Mutating a nanobody against an ABM domain-containing protein

The target is an ABM domain-containing protein from Rhodobacterales.

Target sequence: MKYYVTTTWKHKNQIDRVKMENLLASYKGSNPSVIDTIWFKIDDYTHGAIVTFTSEEEYLKNKHLHQKVREESSKSEQVTMIREEVGNQIAVLSEL

Starting nanobody, numbered sequentially rather than by an antibody scheme: EVQLVESGGGLVQAGGSLRLSCVASGIDISHSALAWYRQPPGNERDWVATIIAIYSLYADSVKGRFTVSRDNAKNTLYLQMNSLEPEDTATYYCWDYSREIWGQGTLVTVSS

The predicted pose of the binder on its target:
């Protein structure tokens, strides 16, 4: 059952779409447990993220890695997480 | 077949340096999340370092002394180990998160 991790991040500097796209691209193929990652702009200094995992078990298996990446990226990208919510999939419209 | 093969281990005096290599065959590791783990004699396998995306991550015990890097042209992951301590004595393994495969390991012995 797919597992979702949703977060909101506050930026010190104005979001640069091209830098964000290049950073996201650097993750492509790095984690087999991640089905997809979506970053979206909430305002000029705030972005949201949706990460879909193959299962809760797969998310938990590498949780220490995810936490370490968040610590390092928060420093280097000058961002702070202000919200996190997680849960198992109920339904996806395109799968129906 | 897909393999990871570590090399560069050996006997070194405390304070010395070694560079470990992990050569991948049958796969392209240029985009993989890759790690180094180590297993001290009689102990469990411990995480050492990970390279993922643009980031390099380290266990607190090796931070500042060890450097993980990747050479995509050689399809090789490296671990540069400086200021080695006897507590660094272990068999070192590389790990590919994408394919969930281990190398066979390379032994590092640090003498006082």
């Amino acid at each position: 059952m797919k597992y979702y991790v949703t977060t909101t991040w506050k930026h010190k500097n104005q979001i640069d779409r091209v830098k964000m796209e290049n950073l996201l691209a650097s993750y492509k193929g790095s984690n087999p447990s991640v089905i997809d990652t979506i970053w979206f702009k909430i305002d000029d200094y705030t972005h949201g993220a949706i990460v879909t995992f193959t299962s809760e078990e797969e998310y938990l298996k590498n949780k220490h890695l995810h936490q370490k990446v968040r610590e390092e990226s928060s420093k280097s990208e000058q961002v702070t997480m202000i919200r996190e919510e997680v849960g198992n999939q109920i339904a996806v419209l395109s799968e129906l | 077949e897909v393999q990871l093969v570590e090399s560069g281990g050996g006997l070194v005096q405390a304070g010395g340096s070694l560079r470990l290599s992990c050569v991948a065959s049958g796969i392209d590791i240029s985009h993989s999340a890759l790690a180094w783990y180590r297993q001290p004699p009689g102990n469990e396998r411990d995480w050492v370092a990970t390279i993922i995306a643009i980031y390099s991550l380290y266990a607190d015990s090796v931070k500042g002394r060890f450097t993980v890097s990747r050479d995509n042209a050689k399809n090789t992951l490296y671990l540069q180990m400086n200021s080695l301590e006897p507590e660094d004595t272990a068999t070192y393994y590389c790990w590919d998160y994408s394919r969930e495969i281990w190398g066979q390991g390379t032994l590092v012995t640090v003498s006082s």

Nothing here has been measured: every structure and every effect on binding is a computed prediction.

Would A53→L, in the binder's CDR2, help or hurt the interaction with the target? The starting design has no dependable position on the target, so no partners can be assigned to A53. The prediction is that it hurts, and the starting design is kept. The leucine variant is not placed reliably either, which leaves no contacts to explain the result.

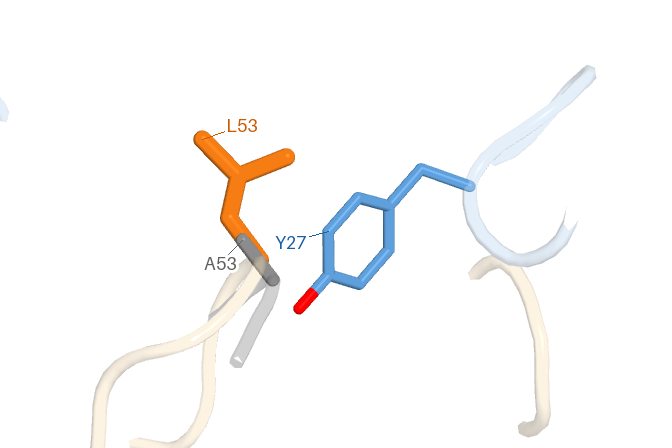
A53→L near the target's Y27, with the old binder laid onto the new pose; in the close-ups the old side chain is gray, the new one orange and target residues blue. Throughout, dashed lines are the polar contacts of just the one model drawn; the discussion ignores those that don't recur across predictions.

Would L57→V in CDR2, together with E100→Q in CDR3, make the binder better? Neither original residue has known partners, since the starting design's pose is uncertain. Probably, yes: predicted binding improves, and both mutations are carried forward. The binder now has a credible pose, with V57 against the target's helical residues K68, V69 and E72, and Q100 against the target's loop residue P32. Glutamine keeps glutamate's shape without its charge, which may suit a nonpolar proline ring, but this round alone cannot divide the credit.

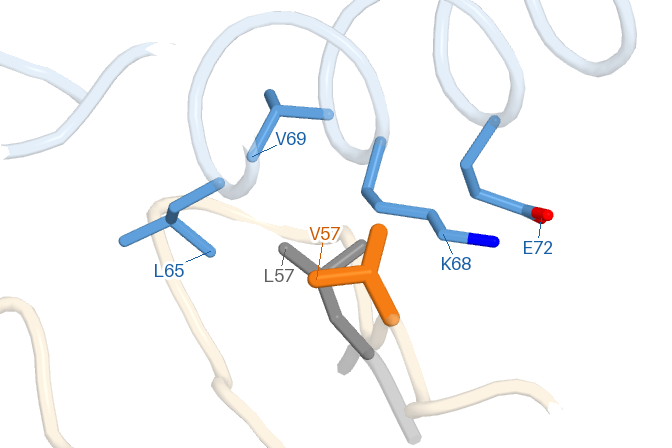
L57→V with the target's L65, K68, V69 and E72.

What is the net effect on binding when the best design so far receives V57→I and Y97→V? V57 rests on the target's K68, V69 and E72, while Y97, in CDR3, leans on the target's L65. A large net loss is predicted, and both mutations are dropped. The binder no longer settles into a trustworthy pose. Isoleucine might crowd the helix, or valine might be too short to replace the tyrosine, but the two effects cannot be separated.

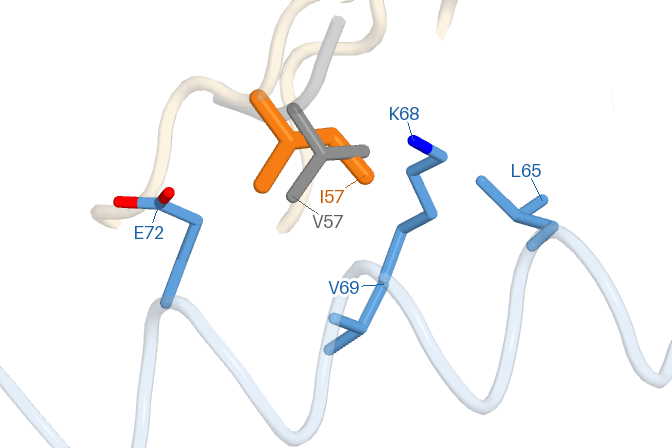
V57→I with the target's L65, K68, V69 and E72.

Should I expect S98→M to boost binding? This CDR3 serine hydrogen-bonds to the backbone of the target's G29 and S30, and also nestles against S30. No, expect a decline, so the serine stays. The variant's placement becomes uncertain. The likely reason is that a small hydroxyl suits the exposed backbone of this loop, whereas methionine needs more room and cannot make the same hydrogen bonds.

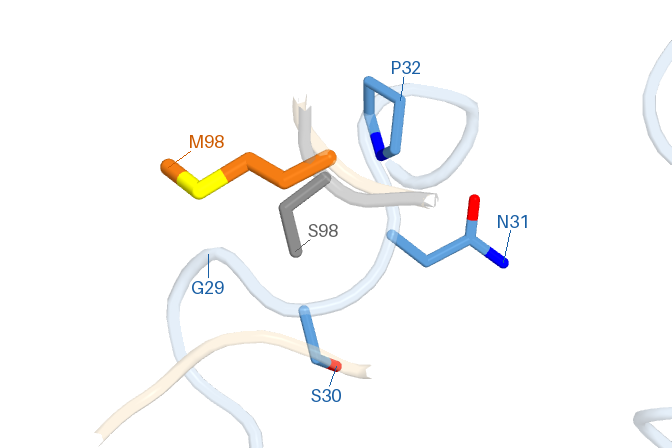
S98→M beside the target's G29, S30, N31 and P32.

Relative to the best design so far, is a variant with S32→D and A53→V a tighter or a looser binder? The binder's S32, in CDR1, only grazes the target's S30, and A53 sits against the target's S26 and Y27. It is predicted to be much looser, and neither mutation is kept. No reliable pose remains. A new charge beside the target's loop could be costly, as could a branched side chain against its helix, and either or both may be responsible.

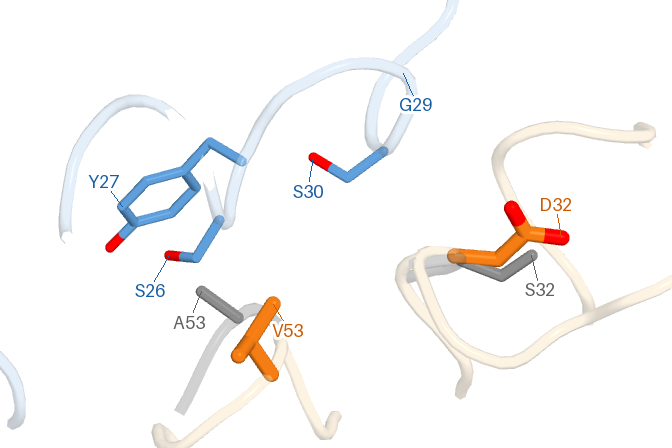
A53→V and S32→D near the target's S26, Y27, G29 and S30, with the variant laid onto the earlier design's pose.

Would Y58→I strengthen how the binder grips the target? Y58, in CDR2, makes only glancing contact with the target's K68. No, the modelled grip weakens, and the tyrosine is retained. The variant cannot be placed with confidence, which so faint a contact does not explain. The ring may instead help hold CDR2 in shape.

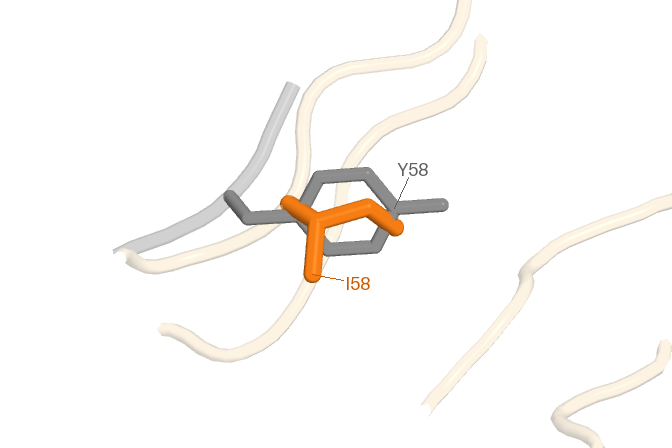
Y58→I, with no target residue close enough to be drawn.

Would V57→L, restoring the original residue, help or hurt the interaction? V57 lies against the target's K68, V69 and E72. Neither, really: predicted binding is about the same, and valine stays. Leucine meets the same target residues, although the salt bridge between the binder's D60 and the target's K68 disappears. Either aliphatic side chain seems able to cover this stretch of helix. Since this variant differs from the start only by E100→Q, the glutamine probably accounts for the gain in the second round.

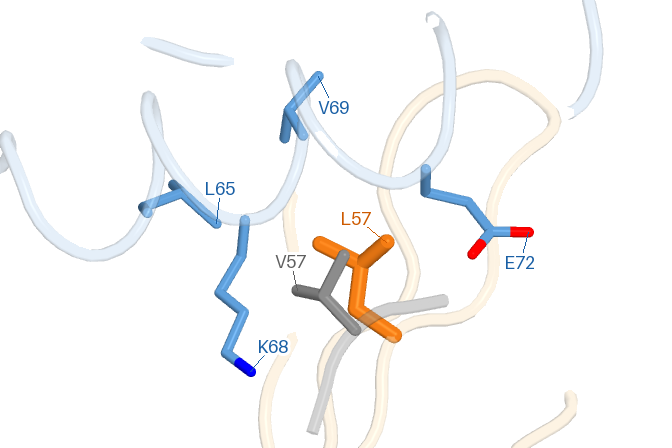
V57→L with the target's L65, K68, V69 and E72.

Would I54→S make the binder better? I54, in CDR2, makes a hydrophobic contact with the target's L23. Probably not; it looks far worse in the prediction, and isoleucine is kept. The binder loses its well-defined pose. Serine is small and polar, so it presumably leaves the target's leucine uncovered, suggesting that this nonpolar pairing helps anchor the loop.

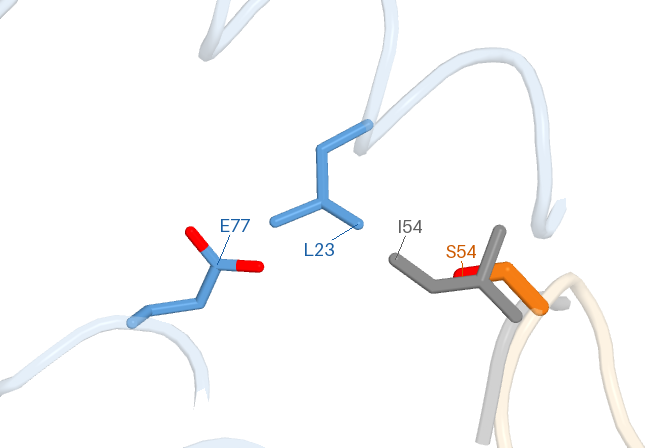
I54→S with the target's L23 and E77.

What is the net effect on binding of T50→L? This CDR2 threonine touches the target's L65. The prediction is a large net gain, and the variant becomes the best design so far. L50 only brushes the target's V69, so its direct contacts do not account for the size of the gain. Replacing a hydroxyl-bearing side chain with a larger nonpolar one may suit the neighborhood of the target's L65 and V69, or may help seat the surrounding binder residues.

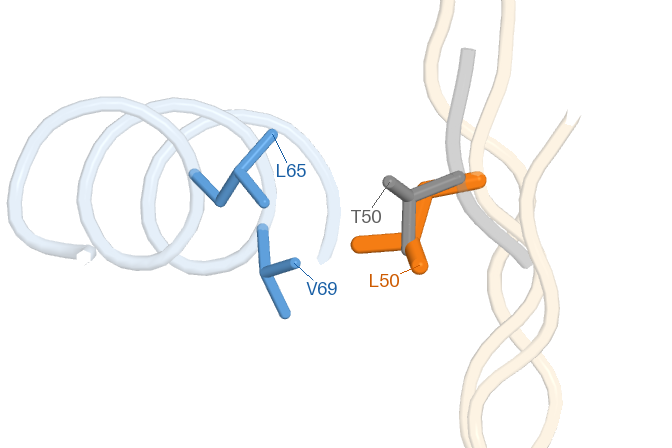
T50→L with the target's L65 and V69.

Should I expect Y55→L to boost binding? Y55, in CDR2, reaches across the target's L23, Y27, E72, S73 and S76, and hydrogen-bonds to the target's E77. No, a decline is predicted, and tyrosine stays. Leucine keeps only the contacts with E72 and S73, and the binder's I54 also comes away from the target's L23. The tyrosine appears to bridge two target helices, a job for which leucine has neither the reach nor the hydroxyl.

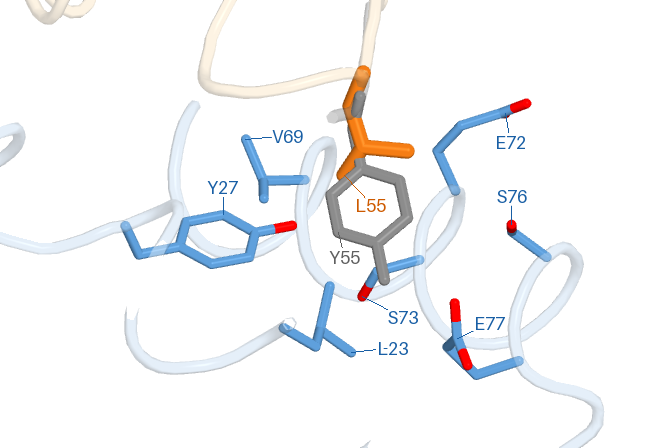
Y55→L among the target's L23, Y27, V69, E72, S73, S76 and E77.

Is the Y97→M variant a tighter or a looser binder than the best design so far? With L50 in place, the binder's Y97 hydrogen-bonds to the target's N31 and N62 and lies against both, as well as the target's P32. It is predicted to be much tighter, and M97 is carried forward. Methionine itself touches only N31, and the binder's Y55 loses the target's S76. However, the binder's S98 gains a backbone-to-backbone hydrogen bond with the target's S30, and Q100 regains its contact with P32. A slimmer, flexible side chain plausibly lets CDR3 settle more closely along the target's loop, outweighing the tyrosine's own contacts.

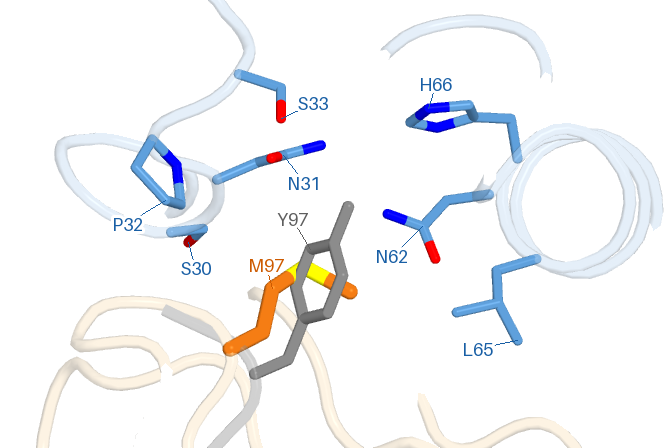
Y97→M near the target's S30, N31, P32, N62 and L65.

Would M97→S strengthen the binder's grip? M97 currently rests against the target's N31. No, the predicted grip is far weaker, so methionine remains. S97 hydrogen-bonds to the backbone of the target's S30, and the binder's Y55 recovers the target's S76, but neighboring S98 loses both its hydrogen bonding and its packing with S30. Being smaller than tyrosine is evidently not enough. Position 97 seems to need some nonpolar length to keep S98 aligned with the loop.

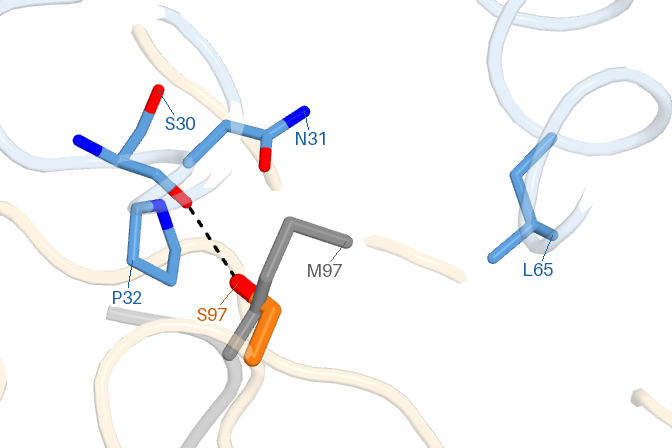
M97→S near the target's S30, N31, P32 and L65.

Would Y55→S help or hurt the interaction? In the best design so far, Y55 contacts the target's L23, Y27, E72 and S73 and hydrogen-bonds to its E77. It is predicted to hurt badly, and the mutation is discarded. Serine manages only a faint touch on the target's Y27. It has a hydroxyl too, but apparently cannot reach E77 or fill the space between the helices without a ring.

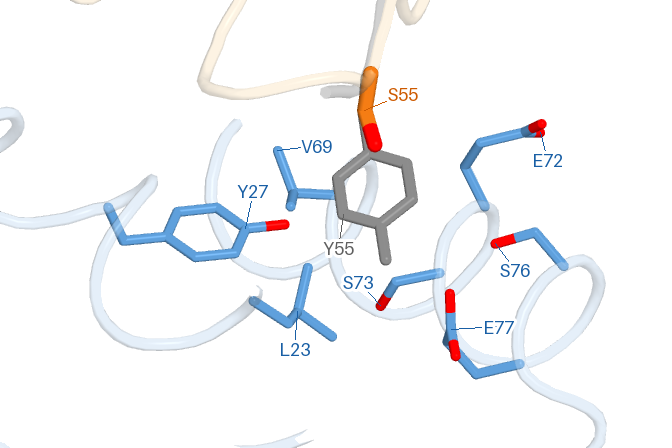
Y55→S among the target's L23, Y27, V69, E72, S73, S76 and E77.

Would I52→V together with M97→H make the binder better? I52, in CDR2, sits against the target's Y27, S30 and V69, and M97 against the target's N31. Probably not; the computed binding looks worse, and neither is adopted. V52 keeps Y27 and V69 but loses S30, while H97 still meets N31. The binder's Y55 adds packing with the target's S76 and E77, but S98 loses its backbone-to-backbone bond with S30. A looser fit around S30 may be the cost, though it cannot be pinned on either mutation alone.

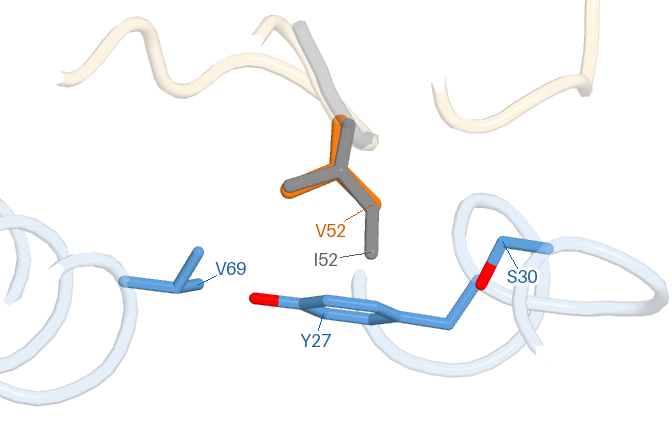
I52→V with the target's Y27, S30 and V69.

What is the net effect on binding of A53→H? The alanine is tucked against the target's S26 and Y27. A large net loss is predicted, so alanine stays. Histidine touches S26 and forms a hydrogen bond with it, but gives up Y27, and the binder's I54 loses the target's L23. The ring probably holds CDR2 away from the helix. Leucine in the first round, and valine as part of a pair, also fared poorly here, consistent with there being little spare room.

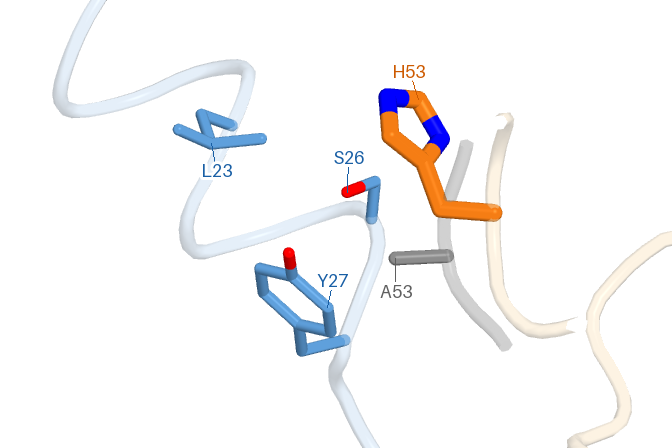
A53→H with the target's L23, S26 and Y27.

Should I expect Y55→L to boost binding now that M97 is present? Y55 still spans the target's L23, Y27, E72 and S73, with its hydrogen bond to E77. No, a decline is again expected, and tyrosine is kept. This time leucine touches only S73, and the binder's I54 once more parts from the target's L23. Seeing this in both backgrounds suggests that the ring also helps position its neighbor.

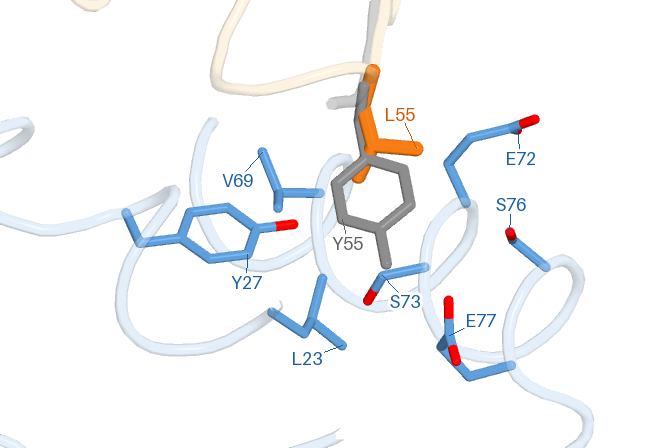
Y55→L in the M97 design, among the target's L23, Y27, V69, E72, S73, S76 and E77.

Does Y55→N give a tighter or a looser binder than the best design so far? The tyrosine being replaced lies on the target's L23, Y27, E72 and S73 and bonds to its E77. The variant is predicted to be much looser and is not kept. Asparagine hydrogen-bonds to the target's Y27 but retains none of the packing. Over in CDR3, S98 loses its backbone-to-backbone bond with the target's S30, and Q100 leaves the target's P32. Both small polar replacements cost more than leucine, so nonpolar bulk seems to matter here, with tyrosine adding reach and a well-placed hydroxyl.

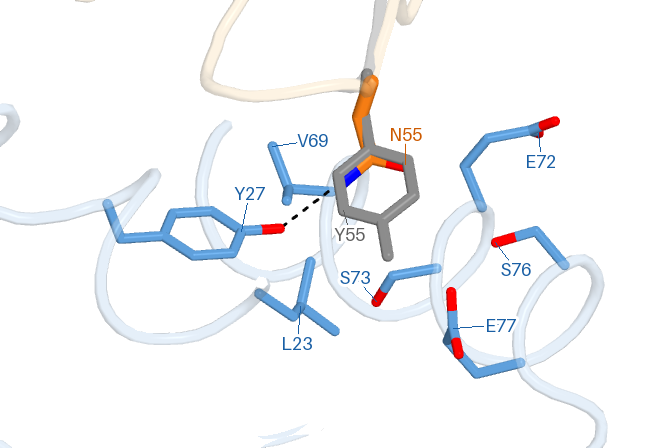
Y55→N among the target's L23, Y27, V69, E72, S73, S76 and E77.

The best design overall carries T50→L, L57→V, Y97→M and E100→Q. It has a well-defined modelled interface and is predicted to bind far better than the starting nanobody.

Final sequence: EVQLVESGGGLVQAGGSLRLSCVASGIDISHSALAWYRQPPGNERDWVALIIAIYSVYADSVKGRFTVSRDNAKNTLYLQMNSLEPEDTATYYCWDMSRQIWGQGTLVTVSS

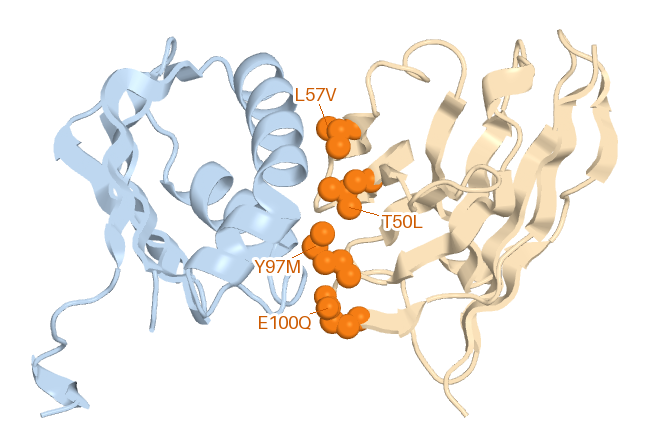
The whole final complex, with the target pale blue, the binder pale orange and the side chains that differ from the start as orange spheres.

What does this target want from a binder? On its helices, the predictions favor a largely nonpolar CDR2. That means tyrosine at 55 to span the helices and reach the target's E77, isoleucine at 54 against its L23, and a small alanine at 53 against its S26 and Y27. Leucine is favored over threonine at 50, valine or leucine serves at 57, and Y58 is best left in place. I52, which meets the target's Y27, S30 and V69, was never tested alone. Nor were the binder's A33 beside the target's S30, framework W47 on its L65 and K68, or D60, which pairs with its K68. The binder's K63 lies near the like-charged K75 of the target, a possible liability that remains untested.

Along the target's loop from G29 to P32, the predictions favor a close-fitting CDR3: flexible methionine at 97, serine at 98 to bond with the backbone, and neutral glutamine rather than glutamate at 100. They argue against bulk at 53, methionine at 98, and small polar residues at 54, 55 or 97. They also argue against chasing a new hydrogen bond that disturbs the fit of neighboring residues, as H53, N55 and S97 each appear to do.